# Nanobody variants against a VapC family toxin

The target was a type II toxin-antitoxin system VapC family toxin from Rhizobiaceae.

Target sequence: MWSVPLFSREHTSMVVGYILDTCVLSETSRVRPHPDVIRFMETASNLFIPAAAIMEFQQGITQLCSRDPVKAVQLTRWYQNLMTLGMPILETGKEVAEAWGTLAADPKLRNLIVSHPGAKRLRHGQDLHVAAAALVHRTPIATFNTRDFLLIHSCYPLPGIYNPQTDTWHTTNPHEASLEKIGAN

Starting nanobody, numbered sequentially along the chain: QVQLVESGGALVQPGGSLRLSCAASGFTVRDNTVRWYRQAPGKEREWVAGIVSGSGRTSYEDSVEGRFTISRDDARNTVYLQMNSLKPEDTAVYYCTKWGTDPEDGWLAGYWGQGTQVTVSS

The two are predicted to dock like this:
């Protein structure tokens, strides 16, 4: 198993901004979203939608089509509006796919991609995919699901894990150093 | 009512410079994050730069970092985009925007200007 040297060796600068996990994005579809999350979305300088979140939205909407078609239509409208707000999409290209495959092969992370025979819940999340995007793009992750990303971080150091609901960094805040570089002309 | 009006777009040669302006009304640029986006022919709109409410912290898309500078003038309620070392691939309509809250749009609503055309051609 390769260690994560390929993800960290040629780093030149930290990207200012946040990769938005699915749970953070989907908070904006709720009738009564958490106000701190809405303010975070409104005021953060640069927000990225990972292709992983798009996959999760399409999967969820598709699963609802026969069960609750009214909600499926509502979520489709929300998704379409989200796509027109202009946030950059981080596509899954070759480098992200390679990083994702590396994470998925690690036995310590197996519980993040499969359901065990005795599990009461199926795994539907794309945490390893989001983490792969974060490693390749050297951009911190905004998420409510900090436990799963802390497990990944313990194996493959992530650029950062931030919870906008509690305004808490679960890693060192990467933006403090980057702000000094951006402010210099 | 919220409005954003872009101006300053022009035809320039490669290596040239332009300054775009985004005049805001109905909100203050100090208290609202303002973002610049651009849309080239046949492409989707893409984020270029942003300036955060209050602190004025700036950030840039990788391809413009070091060449473009976003700033704001609180007294004139205007955001600027200084564009230096312009390249043909910077050719686009440039838009400024702010996001607000609107329950009908899933709690985020984009307010956009009409755009200003920047053309970089020899």
């Amino acid at each position: 198993m390769w260690s994560v040297p390929l993800f960290s060796r040629e780093h030149t600068s930290m990207v200012v901004g946040y990769i938005l996990d699915t749970c953070v994005l989907s908070e904006t579809s709720r009738v009564r979203p958490h106000p701190d999350v809405i303010r975070f979305m409104e005021t953060a300088s640069n927000l990225f939608i990972p292709a992983a979140a798009i996959m999760e939205f399409q999967q969820g909407i598709t699963q609802l089509c026969s069960r609750d078609p009214v909600k499926a239509v509502q979520l489709t409208r929300w998704y379409q509006n989200l796509m027109t707000l202009g946030m950059p999409i981080l596509e899954t290209g070759k480098e992200v796919a390679e990083a994702w495959g590396t994470l998925a092969a690690d036995p310590k992370l197996r519980n993040l991609i499969v359901s065990h025979p005795g599990a009461k819940r199926l795994r539907h999340g794309q945490d390893l995919h989001v983490a792969a995007a974060a490693l390749v793009h050297r951009t911190p992750i905004a998420t409510f699901n900090t436990r799963d990303f802390l497990l990944i971080h313990s194996c493959y150091p992530l650029p950062g894990i931030y919870n906008p609901q509690t305004d808490t960094w679960h890693t060192t805040n990467p933006h403090e150093a980057s702000l000094e570089k951006i402010g210099a002309n | 009512q919220v409005q954003l009006v872009e101006s300053g777009g022009a035809l320039v040669q490669p290596g040239g410079s332009l300054r775009l302006s985004c005049a805001a009304s109905g909100f203050t640029v100090r208290d609202n994050t303002v973002r610049w986006y651009r849309q080239a022919p046949g492409k989707e709109r893409e984020w270029v730069a942003g300036i955060v409410s209050g602190s004025g912290r700036t950030s840039y898309e990788d391809s413009v970092e070091g060449r473009f500078t976003i700033s704001r003038d609180d007294a004139r309620n205007t955001v600027y985009l200084q564009m230096n070392s312009l390249k043909p691939e910077d050719t686009a309509v440039y838009y400024c925007t702010k996001w607000g809250t609107d329950p009908e749009d899933g709690w985020l609503a984009g307010y956009w200007g009409q755009g200003t055309q920047v053309t970089v051609s020899s």

All structures and binding outcomes reported here were computed, and none was measured in a laboratory.

## CDR3 and its neighbors in CDR1 and CDR2

The first trial changed CDR3 tryptophan 107 and leucine 108 both to phenylalanine, and predicted binding was stronger than for the starting design. Trp107 had lain against target Val31, Pro33 and Ile38, whereas Phe107 met Ser29, Arg77, Trp78 and Asn81. Phe108 kept the leucine's contacts with target Thr28, Met41 and Leu85 and added Glu42. Both rings plausibly suited these partly nonpolar surfaces, and the double mutant became the reference.

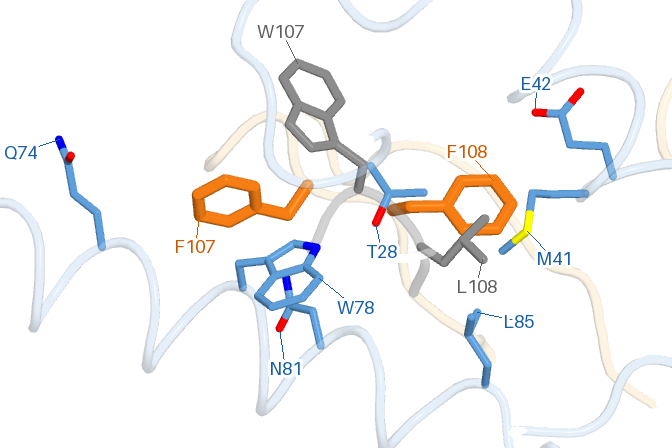
Tryptophan 107 and leucine 108 to phenylalanine, with old side chains in gray, new ones in orange and target residues, including Met41, Trp78 and Leu85, in blue. In every panel, a dashed line is a polar contact in that particular model; the text goes by what most predictions agree on, which may be fewer bonds.

Mutating CDR1 threonine 33 to histidine and phenylalanine 108 to glutamate was expected to reduce affinity greatly. Thr33 had hydrogen-bonded to the backbone of target Glu42, but the variant could not be placed reliably. A charge beside nonpolar target Met41 and Leu85 may have contributed.

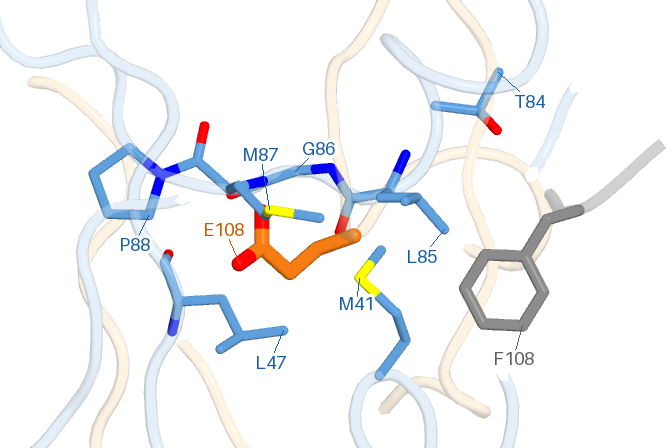
Phenylalanine 108 to glutamate, overlaid on the earlier pose near target Met41, Leu85 and Met87.

With CDR1 arginine 35 changed to tyrosine and CDR2 valine 52 to leucine, the nanobody came out far behind in the prediction. Arg35 had bonded to the target backbone at Met41, Glu42 and Ala44, and Val52 had rested on target Thr43. No dependable pose emerged, perhaps because a rigid ring or a larger aliphatic group crowded this stretch.

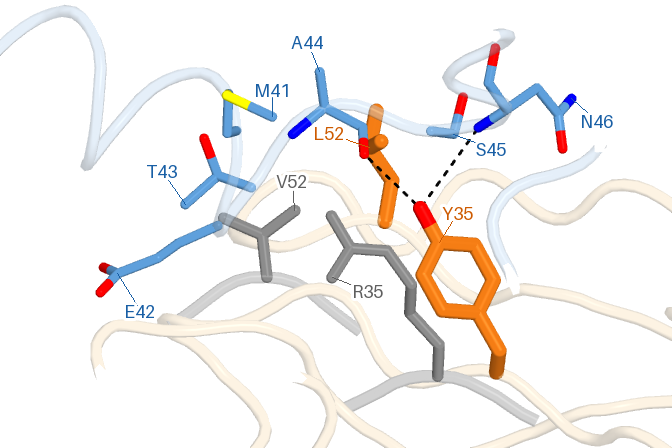
Arginine 35 to tyrosine and valine 52 to leucine, beside target Met41 through Asn46.

Changing phenylalanine 107 to aspartate weakened predicted binding. The ring's packing gave way to a marginal contact with target Asn81, and binder Asp105 lost its hydrogen bond to that residue. A short, charged side chain apparently could not cover the patch around target Trp78.

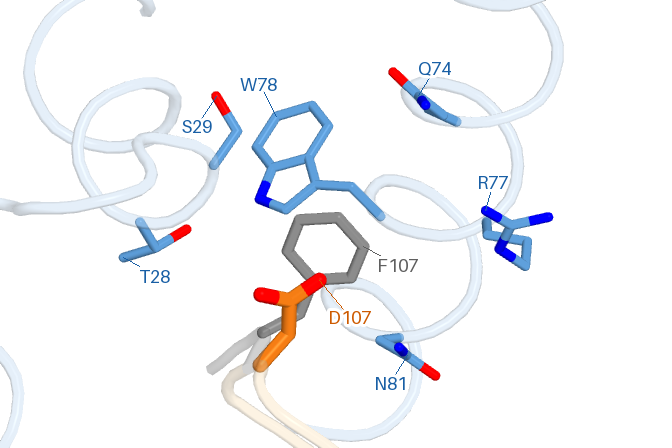
Phenylalanine 107 to aspartate, near target Arg77, Trp78 and Asn81.

Threonine 33 to isoleucine with CDR3 aspartate 105 to leucine was far inferior by the score. The original residues had bonded to target Glu42 and Asn81, respectively, while the variant's placement was uncertain. Added nonpolar bulk at either site could have been responsible.

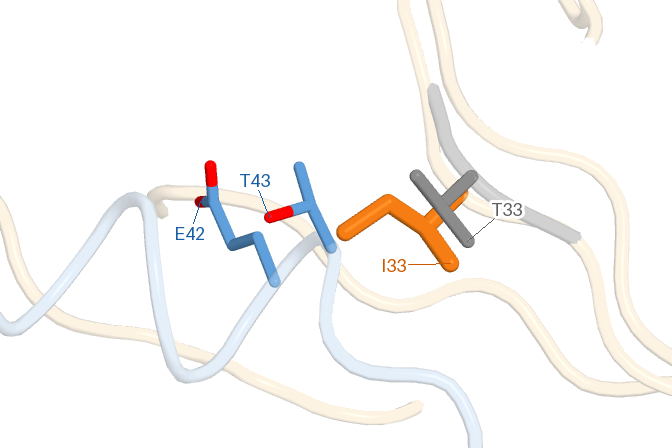
Threonine 33 to isoleucine, overlaid on the earlier pose beside target Glu42 and Thr43.

Mutating arginine 35 to phenylalanine and CDR3 aspartate 102 to glycine made binding much less likely, by the model. No reliable complex was obtained. Asp102 had only grazed target Asn81, so a poor fit of the ring against the target backbone seemed plausible, although glycine might also have loosened CDR3.

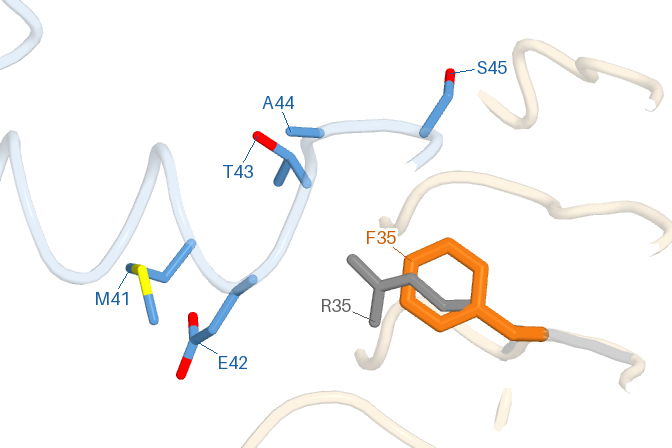
Arginine 35 to phenylalanine, overlaid on the earlier pose along target Met41 through Ser45.

Aspartate 105 to threonine came out ahead in the prediction and joined the reference. The bond to target Asn81 disappeared, and Thr105 made no lasting contact. The nanobody shifted, so that Thr33 lay against target Thr43 while framework Tyr37 bonded to target Asn46 and met Pro88. The benefit was therefore probably indirect.

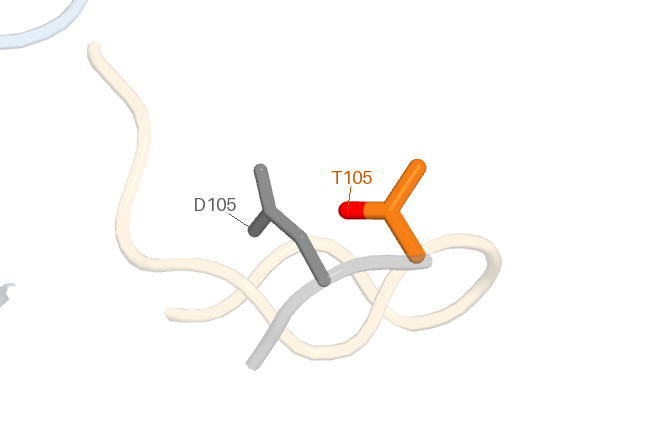
Aspartate 105 to threonine, with the earlier binder superimposed on the new pose.

## The CDR1 and CDR2 edge

Threonine 33 to serine with CDR2 serine 53 to tyrosine left predicted binding about the same, and neither was retained. Ser33 largely gave up target Thr43, whereas Tyr53 settled against it more closely than serine had and bonded to target Arg39. The loss and gain may have canceled.

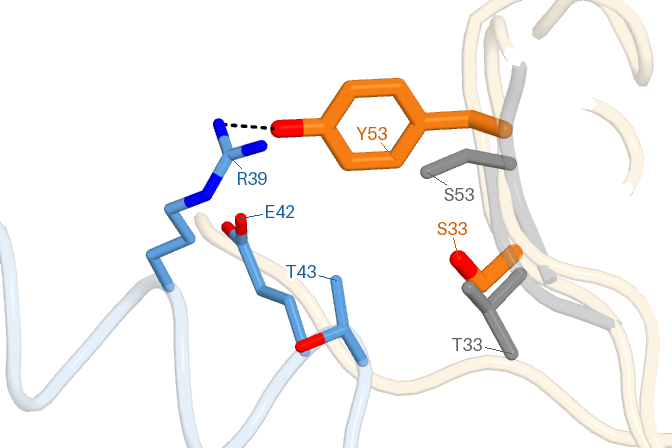
Threonine 33 to serine and serine 53 to tyrosine, near target Arg39, Glu42 and Thr43.

When serine 53 was changed to glutamine and CDR2 serine 59 to leucine, predicted binding was much weaker. Gln53 leaned on target Thr43, and Leu59 exchanged a hydrogen bond to target Ser45 for packing against Val16 and Ser45. Framework Tyr37 and Trp112 also lost hydrogen bonds, suggesting that the added packing did not compensate for the polar contacts.

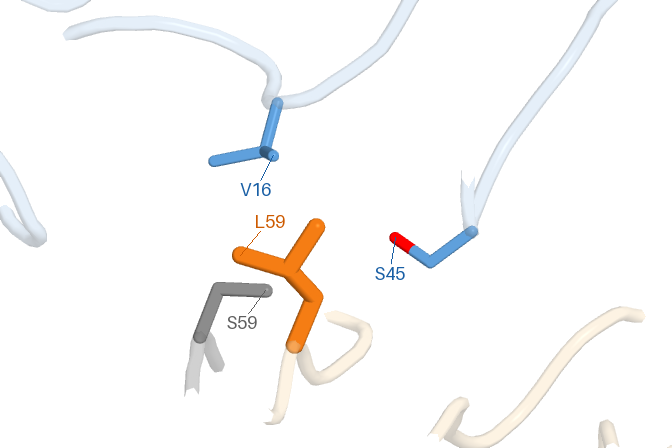
Serine 59 to leucine, beside target Val16 and Ser45.

Changing threonine 33 and CDR3 glycine 100 both to tyrosine put the variant far behind in the prediction. Tyr33 spread from target Thr43 to Ala44 and Ser45, while Tyr100, like glycine, scarcely reached target Glu42. The pose moved, and binder Tyr37, Trp47 and Ser59 lost contacts, possibly displaced by the extra bulk.

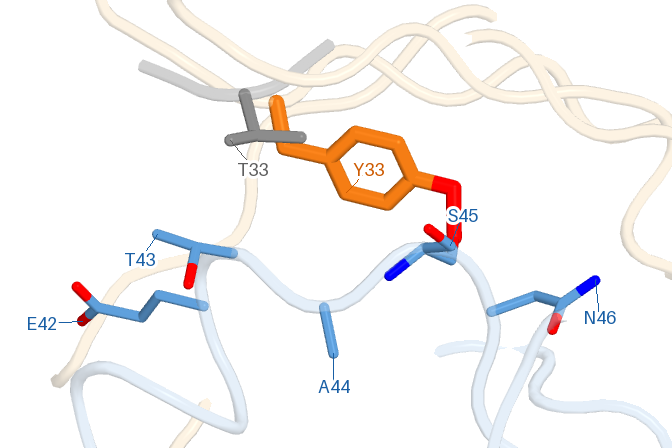
Threonine 33 to tyrosine, along target Glu42 through Asn46.

## The ends of CDR3 and the adjoining CDR1

In CDR3, alanine 109 to phenylalanine with glycine 110 to glutamate was expected to reduce affinity sharply. Both small residues had sat at the fringe of target Leu85, and the variant found no convincing pose. Size, charge or lost backbone flexibility could each have mattered.

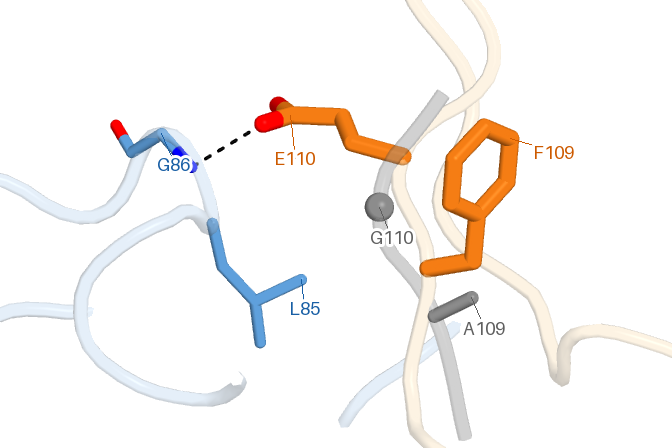
Alanine 109 to phenylalanine and glycine 110 to glutamate, near target Leu85 and Gly86.

The CDR3 mutation of tryptophan 99 to lysine was inferior by the score. Trp99 had covered target Leu47 and Met87 and bonded to the Leu85 backbone. In a shifted pose, Lys99 turned to target Met41 and Glu42, suggesting that the hydrophobic patch was better served by a ring.

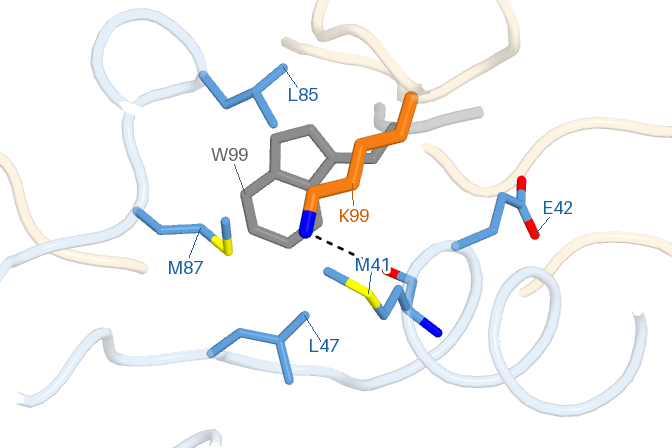
Tryptophan 99 to lysine, among target Met41, Glu42, Leu47 and Met87.

Threonine 33 to asparagine, made alone, gave weaker predicted binding. Asn33 stayed against target Thr43 and even added a hydrogen bond to its backbone, so the contacts did not explain the result.

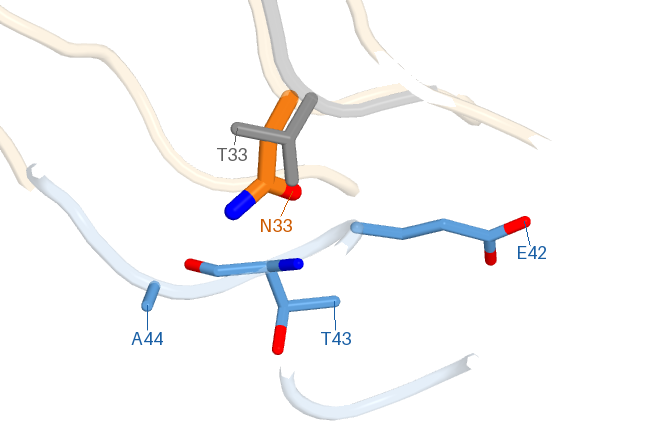
Threonine 33 to asparagine, beside target Glu42, Thr43 and Ala44.

Returning threonine 105 to aspartate while changing alanine 109 to valine made binding less likely, by the model. Asp105 only brushed target Arg77 and Asn81, and Val109 lay against Asn81. The pose shifted and Tyr37 lost target Asn46 and Pro88, consistent with undoing the threonine's effect, although valine may have shared responsibility.

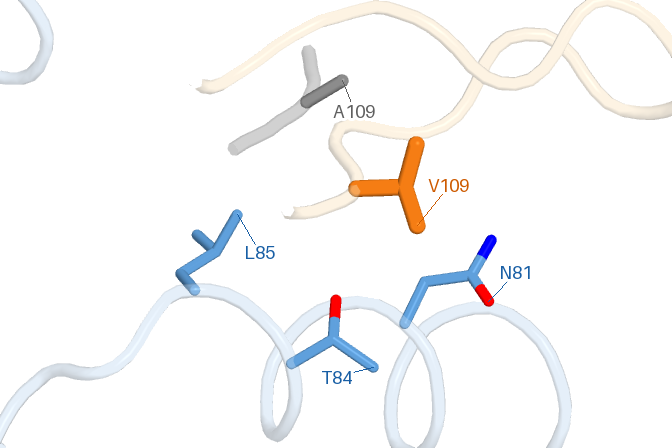
Alanine 109 to valine, near target Asn81, Thr84 and Leu85.

The CDR3 pair of threonine 101 to alanine and glycine 110 to asparagine was greatly inferior by the score. Position 101 lost its backbone bond to target Glu42, while Asn110 gained a bond to the target Leu85 backbone. The nanobody moved and Tyr37 left target Pro88, perhaps reflecting an altered loop shape.

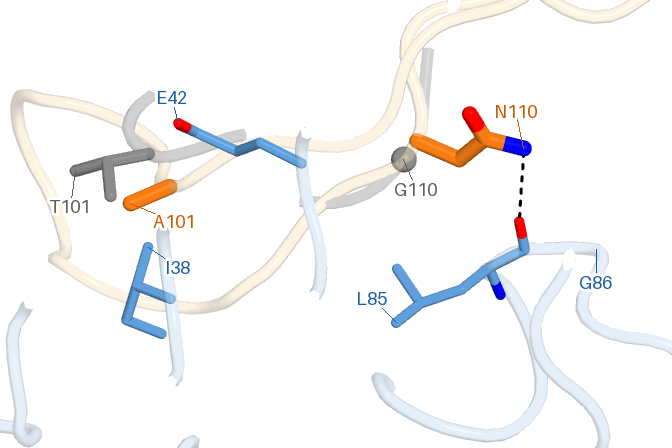
Threonine 101 to alanine and glycine 110 to asparagine, with target Ile38, Glu42 and Leu85.

Predicted binding weakened with tryptophan 99 to leucine and alanine 109 to isoleucine. In a changed pose, Leu99 reached target Leu85 in place of Leu47 and Met87, and Ile109 remained peripheral. Hydrophobicity alone may have been insufficient at position 99, though the mutations were not separated.

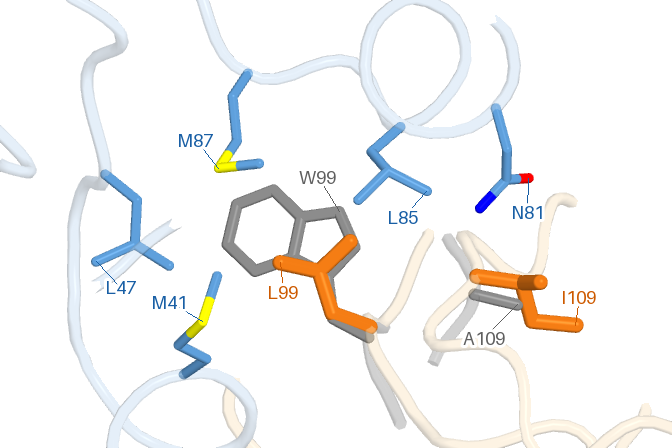
Tryptophan 99 to leucine and alanine 109 to isoleucine, near target Leu47, Leu85 and Met87.

Alanine 109 to arginine came out behind in the prediction. Arg109 merely skirted target Asn81, Thr84 and Leu85, while binder Tyr37 and Trp112 lost hydrogen bonds. The long side chain seemed to disturb the framework contacts while adding little of its own.

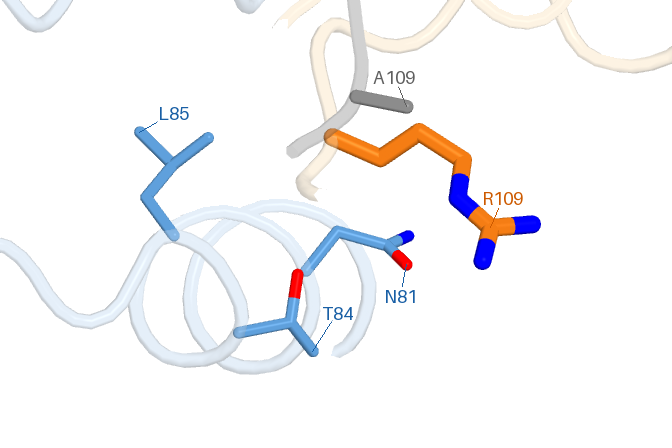
Alanine 109 to arginine, beside target Asn81, Thr84 and Leu85.

Arginine 35 to asparagine with tryptophan 99 to tyrosine was expected to enhance affinity, and both were kept. Asn35 gave up arginine's bonds to the target backbone, and Tyr99 retained packing only with target Met87. However, Phe107 gained target Asn81 and Phe108 gained target Glu42. The smaller pair may have let CDR3 seat better, but neither mutation could be credited alone.

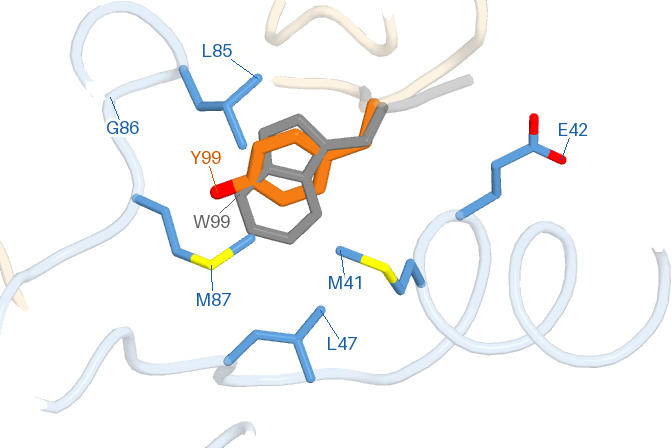
Tryptophan 99 to tyrosine, among target Met41, Leu47, Leu85 and Met87.

## The interface as a whole

The best design carried Asn35, Tyr99, Thr105, Phe107 and Phe108. It was far superior to the start by the score, and its interface was predicted with confidence.

Final sequence: QVQLVESGGALVQPGGSLRLSCAASGFTVRDNTVNWYRQAPGKEREWVAGIVSGSGRTSYEDSVEGRFTISRDDARNTVYLQMNSLKPEDTAVYYCTKYGTDPETGFFAGYWGQGTQVTVSS

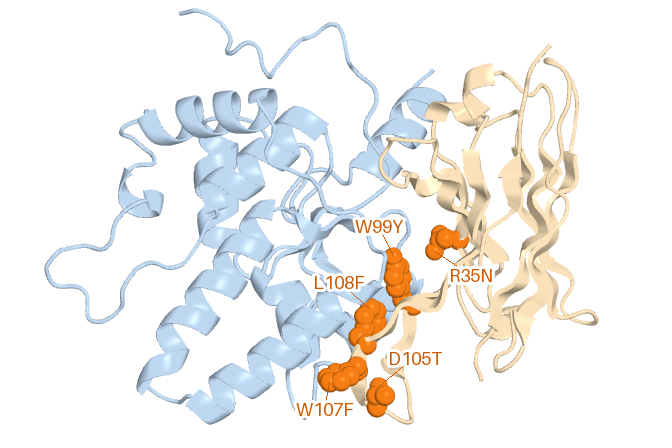
The final complex, with the target in pale blue, the binder in pale orange and side chains that differ from the start as orange spheres.

The predictions favored aromatic CDR3 side chains on the target's partly hydrophobic surface: Tyr99 on Met87, Phe107 on Asn81, and Phe108 among Thr28, Met41, Glu42 and Leu85. The framework extended this interface, with Tyr37 on target Pro88, Trp47 on target Val16, Ser45 and Asn46, and Arg45 and Trp112 bonding to the target backbone at Gly86 and Leu85, respectively.

Small polar binder residues were favored elsewhere, namely Thr33 against target Thr43, Ser59 bonded to target Ser45, threonine over aspartate at 105, and Asn35 when paired with Tyr99. The predictions disfavored charge at binder positions 99, 107 and 108, rings at 35, and larger residues at 33, 59, 109 and 110, although the evidence at 35, 59, 108 and 110 came only from paired mutations.